# Fitting a nanobody to a mixed surface on aldoketomutase

This site on aldoketomutase from Pseudomonadota posed a chemical problem: its strands and loops placed aromatic rings beside charged side chains. Covering the rings can be favorable, but stripping water from neighboring charges is costly. All structures and outcomes here were computed, not measured.

Target sequence: MIHSMIRVLDVKKSTQFYQDILNLEIKRTLKFDGFDLHYLGNNESDFELELTVNHDKTKPYILGDGYGHLAFSAQNIEALHEKAVKLGYQPRPVKSFYNDDQLVAKFFFIADPDGYEIEVIERSEAYH

Starting nanobody: QVQLQESGGGLVQPGGSLRLSCAASGFTIRRYWMSWVRQAPGEGREWVSDISDRDGETFYADSVKGRFTIARDNVKNTLYLLMDSLKSDDTAVYYCARDNGPFGGPLTDEGYHWGQGTQVTVSS

Backbone model:
């Protein structure tokens, strides 16, 4: 996979959120008549998040019931969670999920400025 | 078979108190994150409170902090929500839910095992 696309209302808020939480930065911007595309990434992966900004859009997007979430791996997600709380992003609590007393995943969910759910999973053998 | 049965809802005056109960069967409640979630008519699901697996750390939505208390009785395998200082905008159906981990996402049908709900109505 090379990218995933989401539509955002306010590119400044969105780029700040993804920079703060996922250490993504704008790699490329393409400007068209009526909309702009911003590609966010970092040095940890070639995968990019594509933000579509429609110039005439003024009301929040209706995300529907068919969208799930994007997932990112990170190290030390407790420290990242504390940062998100201090910045006012209101992340859900860090949770651990076990199967037969074996840790399967340690994670939290956080919504971006447009309501897209992001899953942040602690890096492990199963999630790299 | 996993089952969650809520009880303790009802009609209460503003400023009043209620205790909701959620009897769990088919699993050990201490081994899972457990939640209270409410839904007012015509609105989406609203997260109210969590209690963590094992350690029992508690978390609350800002709208209920200082007024609601989540508690767990591991012997009775029962989850509680103690609600004080109730307001009219606390009126909703309250659901007990077991968090099924990273699957499905927050407050989704597939990400949780849901109870049937209990109605709380705060009216003068």
């Amino acid at each position: 996979m090379i990218h995933s696309m989401i539509r955002v209302l306010d590119v400044k808020k969105s780029t700040q959120f993804y920079q703060d939480i996922l250490n993504l930065e704008i790699k490329r911007t393409l400007k068209f008549d009526g909309f702009d595309l911003h590609y966010l990434g970092n040095n940890e992966s070639d995968f990019e998040l594509e933000l579509t900004v429609n110039h005439d859009k003024t009301k929040p997007y209706i995300l529907g019931d068919g969208y799930g979430h994007l997932a990112f791996s990170a190290q030390n997600i407790e420290a990242l969670h504390e940062k998100a709380v201090k910045l006012g992003y209101q992340p859900r609590p860090v949770k651990s999920f076990y199967n037969d007393d074996q840790l399967v995943a340690k994670f939290f969910f956080i919504a971006d400025p447009d309501g897209y759910e992001i899953e942040v999973i602690e890096r492990s053998e199963a999630y790299h | 078979q996993v089952q969650l049965q809520e009880s303790g809802g009802g009609l209460v005056q503003p400023g009043g108190s209620l205790r909701l109960s959620c009897a769990a069967s088919g699993f050990t409640i201490r081994r899972y994150w457990m939640s209270w979630v409410r839904q007012a008519p015509g609105e989406g699901r609203e997260w109210v409170s969590d209690i963590s697996d094992r350690d029992g750390e508690t978390f609350y939505a800002d709208s209920v902090k200082g007024r609601f208390t989540i508690a767990r009785d591991n012997v009775k395998n029962t989850l509680y929500l103690l609600m004080d200082s109730l307001k009219s905008d606390d009126t909703a159906v309250y659901y007990c839910a077991r968090d099924n981990g990273p699957f499905g996402g927050p407050l989704t049908d597939e990400g949780y095992h849901w109870g049937q709900g209990t109605q709380v109505t705060v009216s003068s």

Initially, the binder's CDR3 loop lay against target F97, F107 and F109, while its charged residues paired with target K95 and D101. Each trial modified the incumbent, the best design so far. Residues belong to the binder unless marked as the target's.

## Trial 1: R54->K

R54 in CDR2 rested against target Y98 and formed a salt bridge with target D101. The replacement was predicted to be tolerated, leaving the incumbent unchanged. Lysine lost the bridge and only grazed target Y98, suggesting that these contacts contributed little.

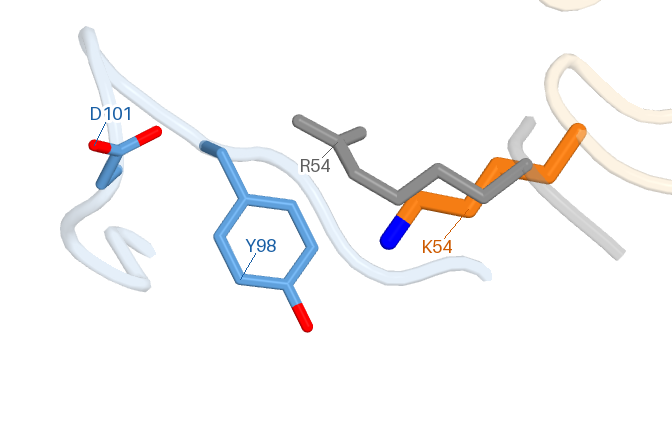
R54->K near target Y98 and D101, with the old side chain gray, the new one orange and target residues blue. In every panel, a dashed line is a polar contact in that particular model; the text counts only contacts that most of the models share.

## Trial 2: F59->V

F59 in CDR2 lay against target P93. The predicted effect was neutral, and phenylalanine stayed. The smaller valine made no lasting target contact, so the ring appeared dispensable here.

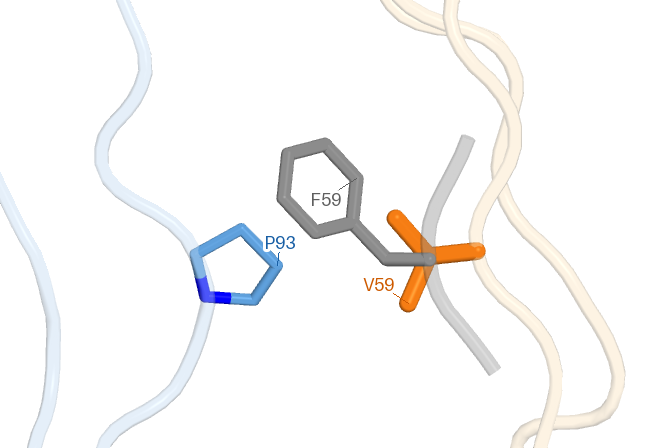
F59->V beside target P93.

## Trial 3: P102->Y + F103->A + P106->G

Within CDR3, P102 touched target F97 and F107, F103 touched target F97, and P106 met target R92, F109 and E117. Predicted binding was weaker, and the set was dropped. The variant could not be placed reliably. Removing two prolines may have loosened the loop, although no replacement was isolated.

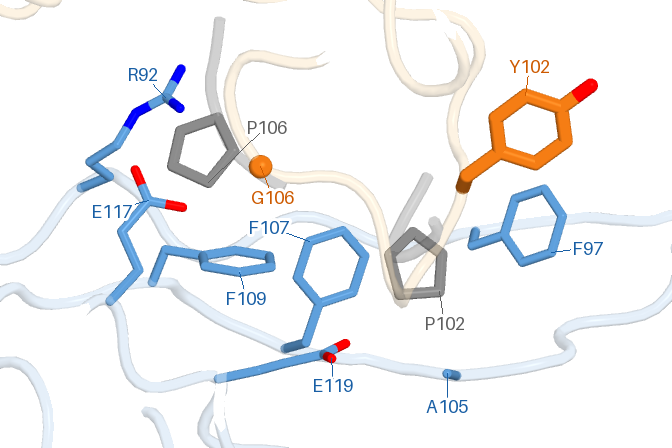
P102->Y + P106->G among target R92, F97, F107, F109 and E117.

## Trial 4: D55->E

D55 in CDR2 had no consistent target partner. Predicted binding was essentially unchanged, so the incumbent stood. Glutamate kept the charge and likewise found no partner.

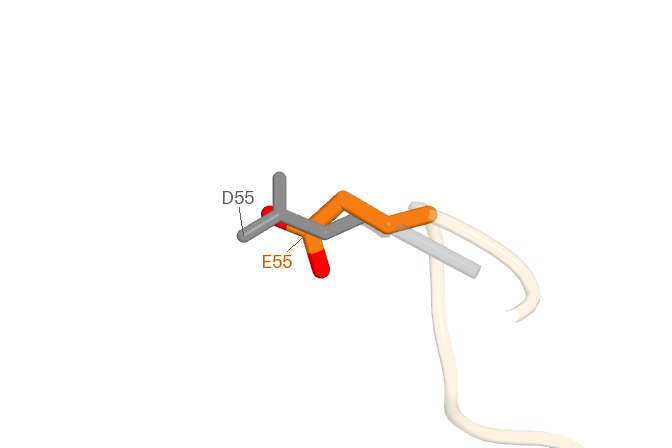
D55->E, with no target residue close enough to draw.

## Trial 5: F103->A + P106->S

F103 leaned on target F97, and P106 on target R92, F109 and E117. The pair was predicted to be tolerated but was not adopted. A103 lost contact, and S106 retained only target F109. New contacts may have compensated: W47 met target R92, Y112 hydrogen-bonded to that arginine, and D62 reached target Q90.

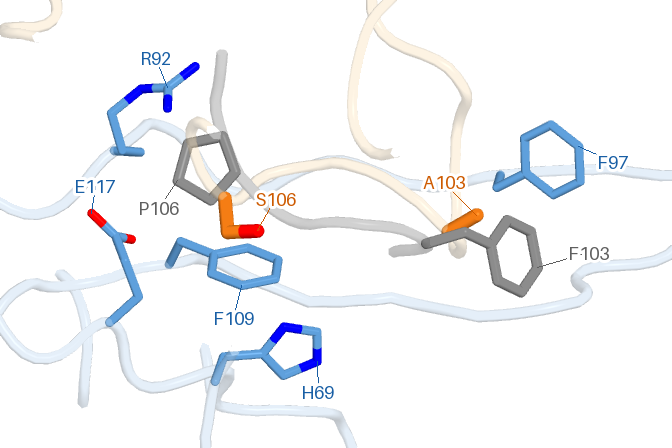
F103->A + P106->S near target R92, F97, F109 and E117.

## Trial 6: R31->K + D50->M + R54->K

R31 in CDR1 and R54 formed salt bridges with target D101, R54 also touched target Y98, and D50 in CDR2 paired with target K95. The calculation disfavored the combination, which was discarded. No dependable binding geometry emerged. Since R54->K alone had been tolerated, losing the acid at 50 was a plausible cause, though R31->K could have contributed.

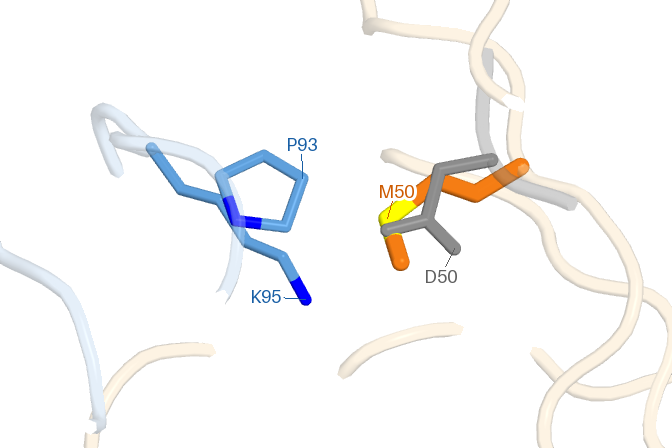
D50->M beside target P93 and K95.

## Trial 7: D99->S

D99 in CDR3 also formed a salt bridge with target K95. This replacement was predicted to be severely damaging, and aspartate was retained. The variant had no well-defined position on the target. Short, neutral serine probably left the lysine's charge inadequately balanced.

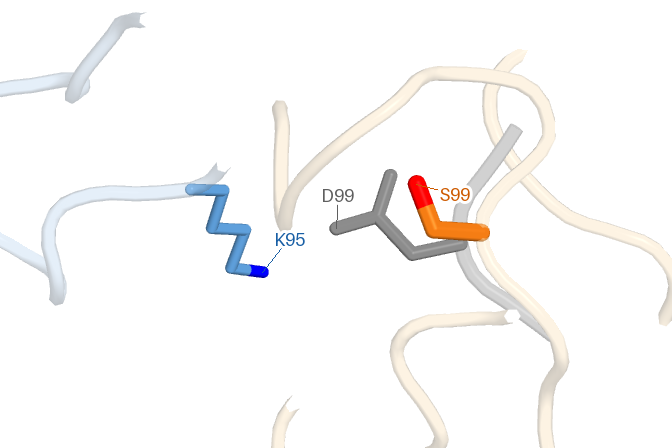
D99->S near target K95, with the variant laid onto the earlier pose.

## Trial 8: D50->E + P106->M

D50 paired with target K95, while P106 contacted target R92, F109 and E117. Predicted binding was stronger, and this variant became the incumbent.

E50 formed salt bridges with target R92 and K95 and touched target P93. M106 kept proline's partners, added target I110 and A111, and made a backbone hydrogen bond with target E117. Framework W47 also met target R92. Longer side chains probably improved reach while preserving charge at 50 and hydrophobicity at 106, but their contributions could not be separated.

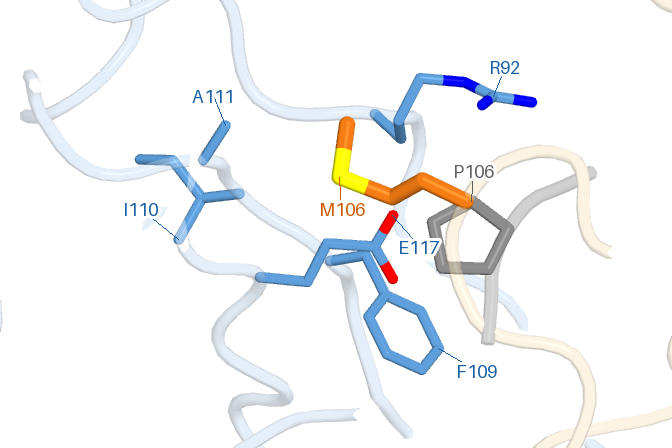
P106->M against target R92, F109, I110, A111 and E117.

## Trial 9: G104->I

G104 in CDR3 made no persistent target contact. The replacement was predicted to stabilize the complex and was carried forward. I104 formed a backbone hydrogen bond with target H69, and F103 gained contact with target F107. Branched isoleucine may have restricted the flexible loop to a shape that suited the site.

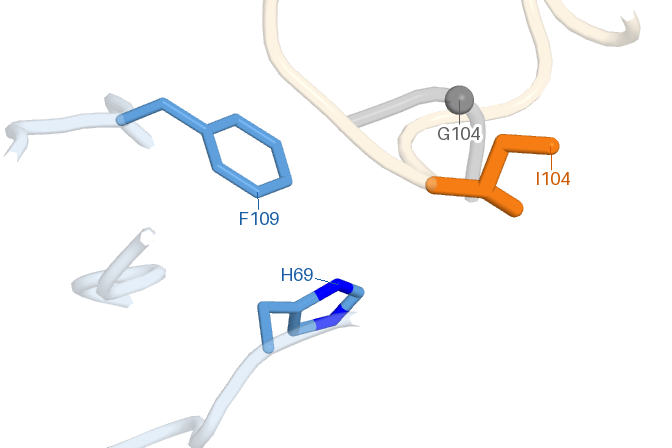
G104->I near target H69 and F109.

## Trial 10: S35->W + F59->R

S35 in CDR1 had no regular target contact, while F59 touched target P93. The predicted effect was strongly negative, and neither replacement was kept. No reliable placement was found. Bulky tryptophan may have crowded the binder's own residues, or arginine may have been repelled by target R92.

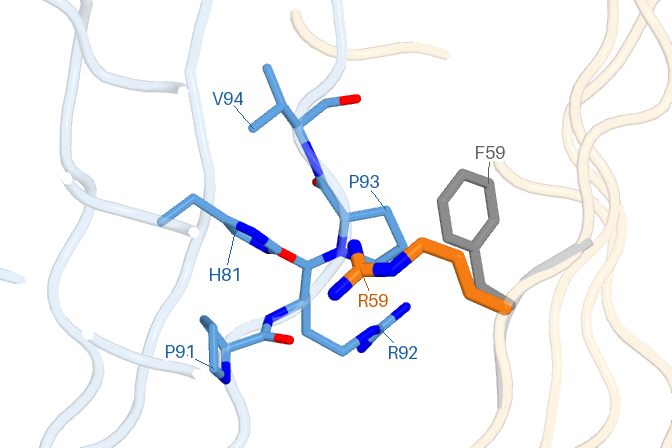
F59->R near target R92, P93 and V94, with the variant laid onto the earlier pose.

## Trial 11: D55->E + G101->M + P102->A

D55 lacked a target partner, and G101 and P102 in CDR3 only brushed target F97. The calculation favored this set, making it the incumbent.

M101 settled against target F97, A102 lightly touched target K95, F107 and F109, and E55 remained unengaged. A backbone hydrogen bond between M106 and target R92 was lost. Flexible, nonpolar methionine suits an aromatic face, and D55->E alone had been neutral, so the CDR3 replacements seemed the likelier contributors, though neither was isolated.

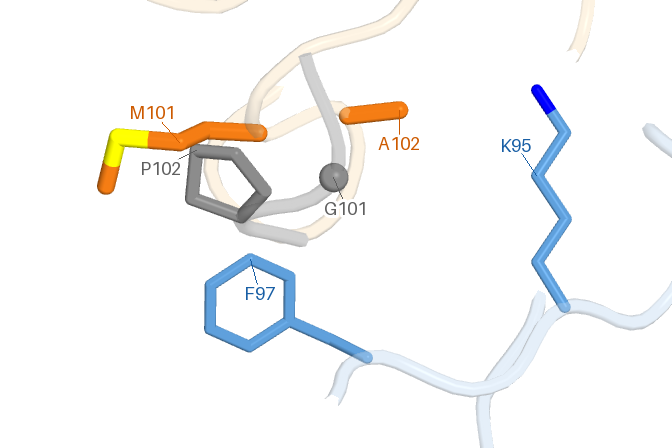
G101->M + P102->A near target K95 and F97, with the old binder laid onto the new pose.

## Trial 12: N100->E + F103->L + Y112->H

In CDR3, N100 grazed target F97, F103 lay against target F97 and F107, and Y112 skimmed target K95. Predicted binding was much weaker, so the incumbent remained. The variant's placement was uncertain. An acid beside a hydrophobic patch, or the loss of aromatic packing, might have been responsible.

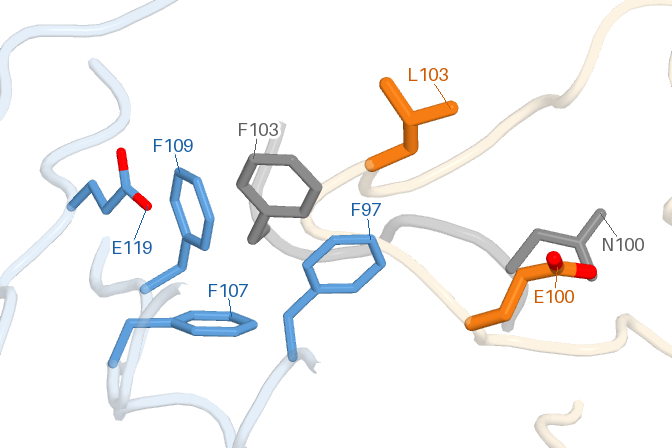
N100->E + F103->L near target F97, F107, F109 and E119, with the variant laid onto the earlier pose.

## Trial 13: G105->T

G105 in CDR3 made only glancing contact with target F109 and E117. Threonine was predicted to destabilize the complex greatly and was rejected. T105 pressed against target F109 and F103 reached target Y127, but the backbone hydrogen bonds from I104 to target H69 and from M106 to target E117 disappeared. Glycine probably allowed a close approach or turn that supported those bonds.

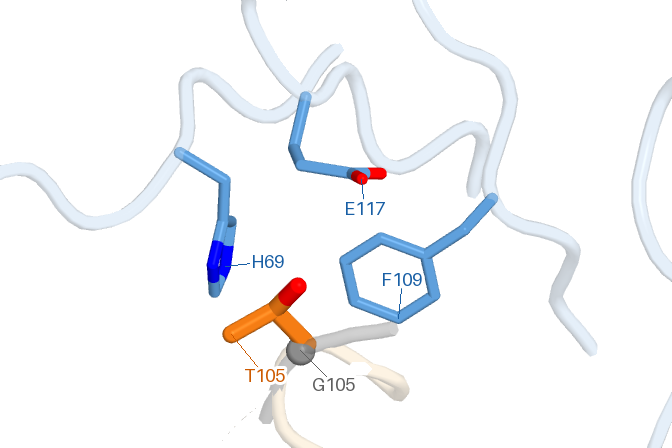
G105->T among target H69, F109 and E117.

## Trial 14: E50->D + F59->Y + G105->N

E50 paired with target K95 and, like F59, touched target P93, while G105 brushed target F109 and E117. The set was strongly disfavored by the calculation and dropped. No trustworthy arrangement emerged. Losing glycine again offered an explanation, although the shorter acid or added hydroxyl could also have mattered.

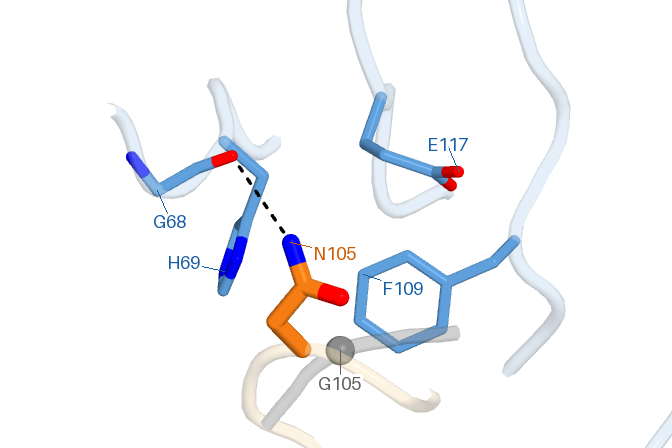
G105->N near target G68, H69, F109 and E117.

## Trial 15: E50->W + I104->V + G105->N

E50 engaged target P93 and K95, I104 hydrogen-bonded with target H69, and G105 skimmed target F109 and E117. The predicted effect was sharply negative, and the incumbent stayed. The complex was too uncertain to assign contacts. Removing both a partner for target K95 and the loop's glycine may have disturbed separate parts of the interface.

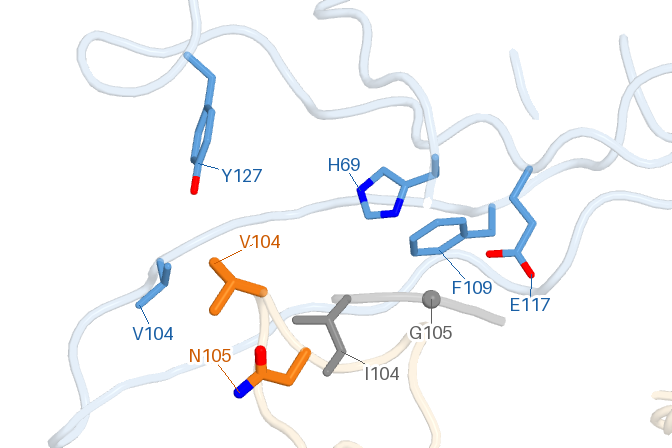
I104->V + G105->N near target H69, F109 and E117, with the variant laid onto the earlier pose.

## Trial 16: F103->Y

F103 rested against target F97 and F107. Adding a hydroxyl was predicted to be highly damaging, so phenylalanine stayed. Y103 kept both partners, W47 gained target P93, and M106 regained its backbone hydrogen bond with target R92. These contacts did not explain the outcome, although burying the polar hydroxyl was one possible cost.

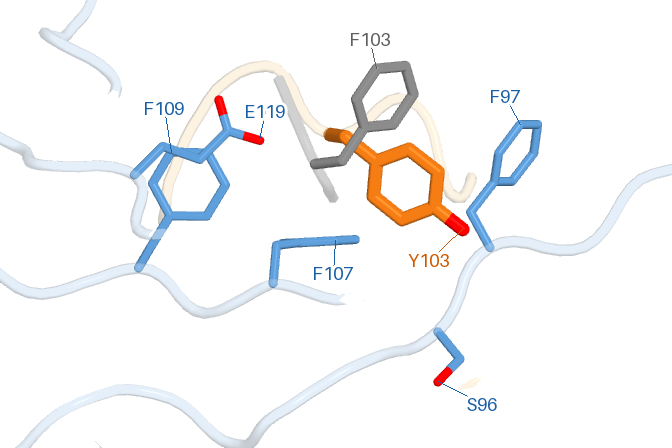
F103->Y among target F97, F107, F109 and E119.

## Trial 17: F59->Y + F103->T + G105->E

F59 touched target P93, F103 met target F97 and F107, and G105 grazed target F109 and E117. Predicted binding was far weaker, and the set was discarded.

The binder shifted. Y59 retained target P93, T103 lost contact, and E105 only brushed target F109. W47 gained target P93 and I104 gained target F107 and E119, but the backbone hydrogen bonds with target H69 and E117 vanished. This echoed trial 13, suggesting a distorted loop, perhaps compounded by the missing ring.

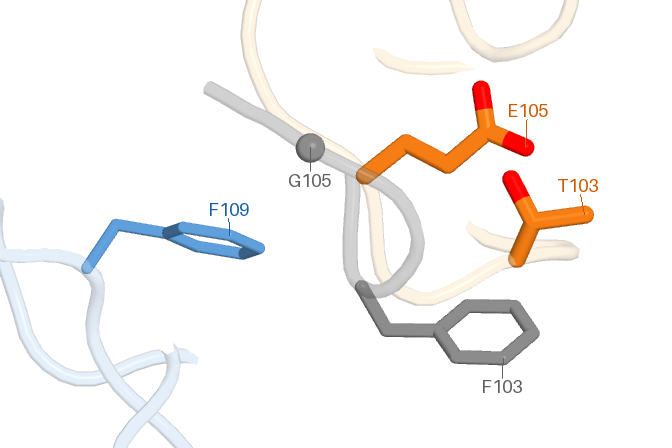
F103->T + G105->E near target F109, with the old binder laid onto the new pose.

## Trial 18: W33->Y + F59->V + D99->E

W33 in CDR1 covered target P93 and K95, F59 touched target P93, and D99 paired with target K95. The combination was predicted to destabilize the complex severely and was not kept. No convincing placement resulted. Because F59->V had earlier been tolerated, the smaller ring at 33 or the longer acid at 99 seemed more likely responsible.

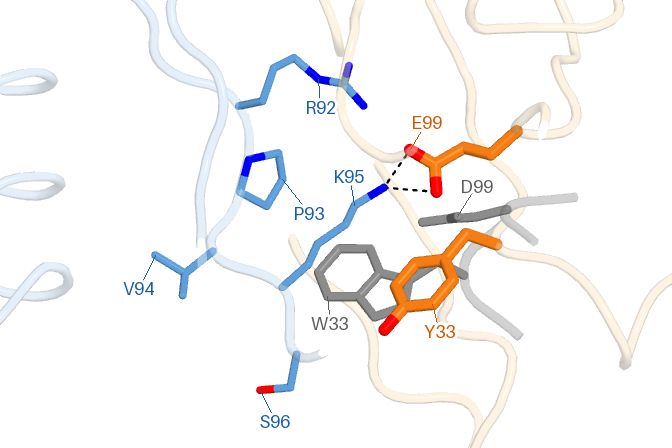
W33->Y + D99->E beside target residues R92 through S96.

## What the predictions favored

The best design came from trial 11 and carried D50->E + D55->E + G101->M + P102->A + G104->I + P106->M. Its predicted binding was far stronger than the starting nanobody's, with moderate confidence in the modelled interface.

Final nanobody: QVQLQESGGGLVQPGGSLRLSCAASGFTIRRYWMSWVRQAPGEGREWVSEISDREGETFYADSVKGRFTIARDNVKNTLYLLMDSLKSDDTAVYYCARDNMAFIGMLTDEGYHWGQGTQVTVSS

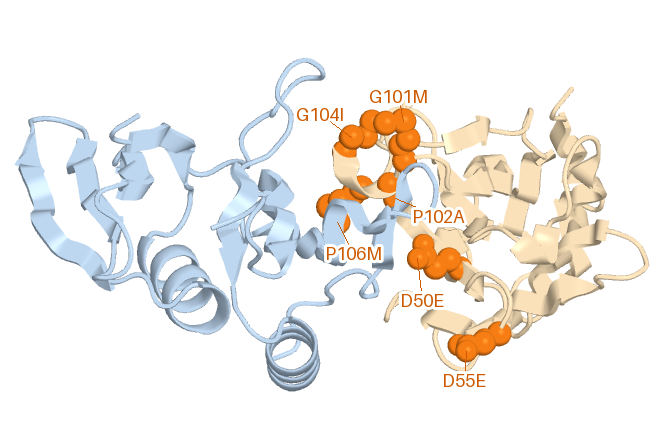
The final complex, with the target pale blue, the binder pale orange and side chains that differ from the start as orange spheres.

Around target K95, the predictions favored acids at binder positions 50 and 99, with W33 covering the lysine and target P93. The evidence was clearest for D99, while E50 was favored together with M106. Nearby, W47, F59 and D62 contacted target R92, P93 and Q90, respectively.

Over target F97, F107 and F109, they favored a nonpolar CDR3 bearing M101, F103 and M106. I104 followed by G105 appeared to shape this loop for backbone hydrogen bonds with target H69 and E117.

The calculations argued against removing the acids at 50 and 99, adding a side chain at 105, or placing tyrosine at 103. Tolerance seemed to depend on context: an early variant lost F103 without penalty, yet every variant that replaced it in the remodelled loop fared much worse. Positions 54 and 55 accepted conservative replacements with little predicted effect.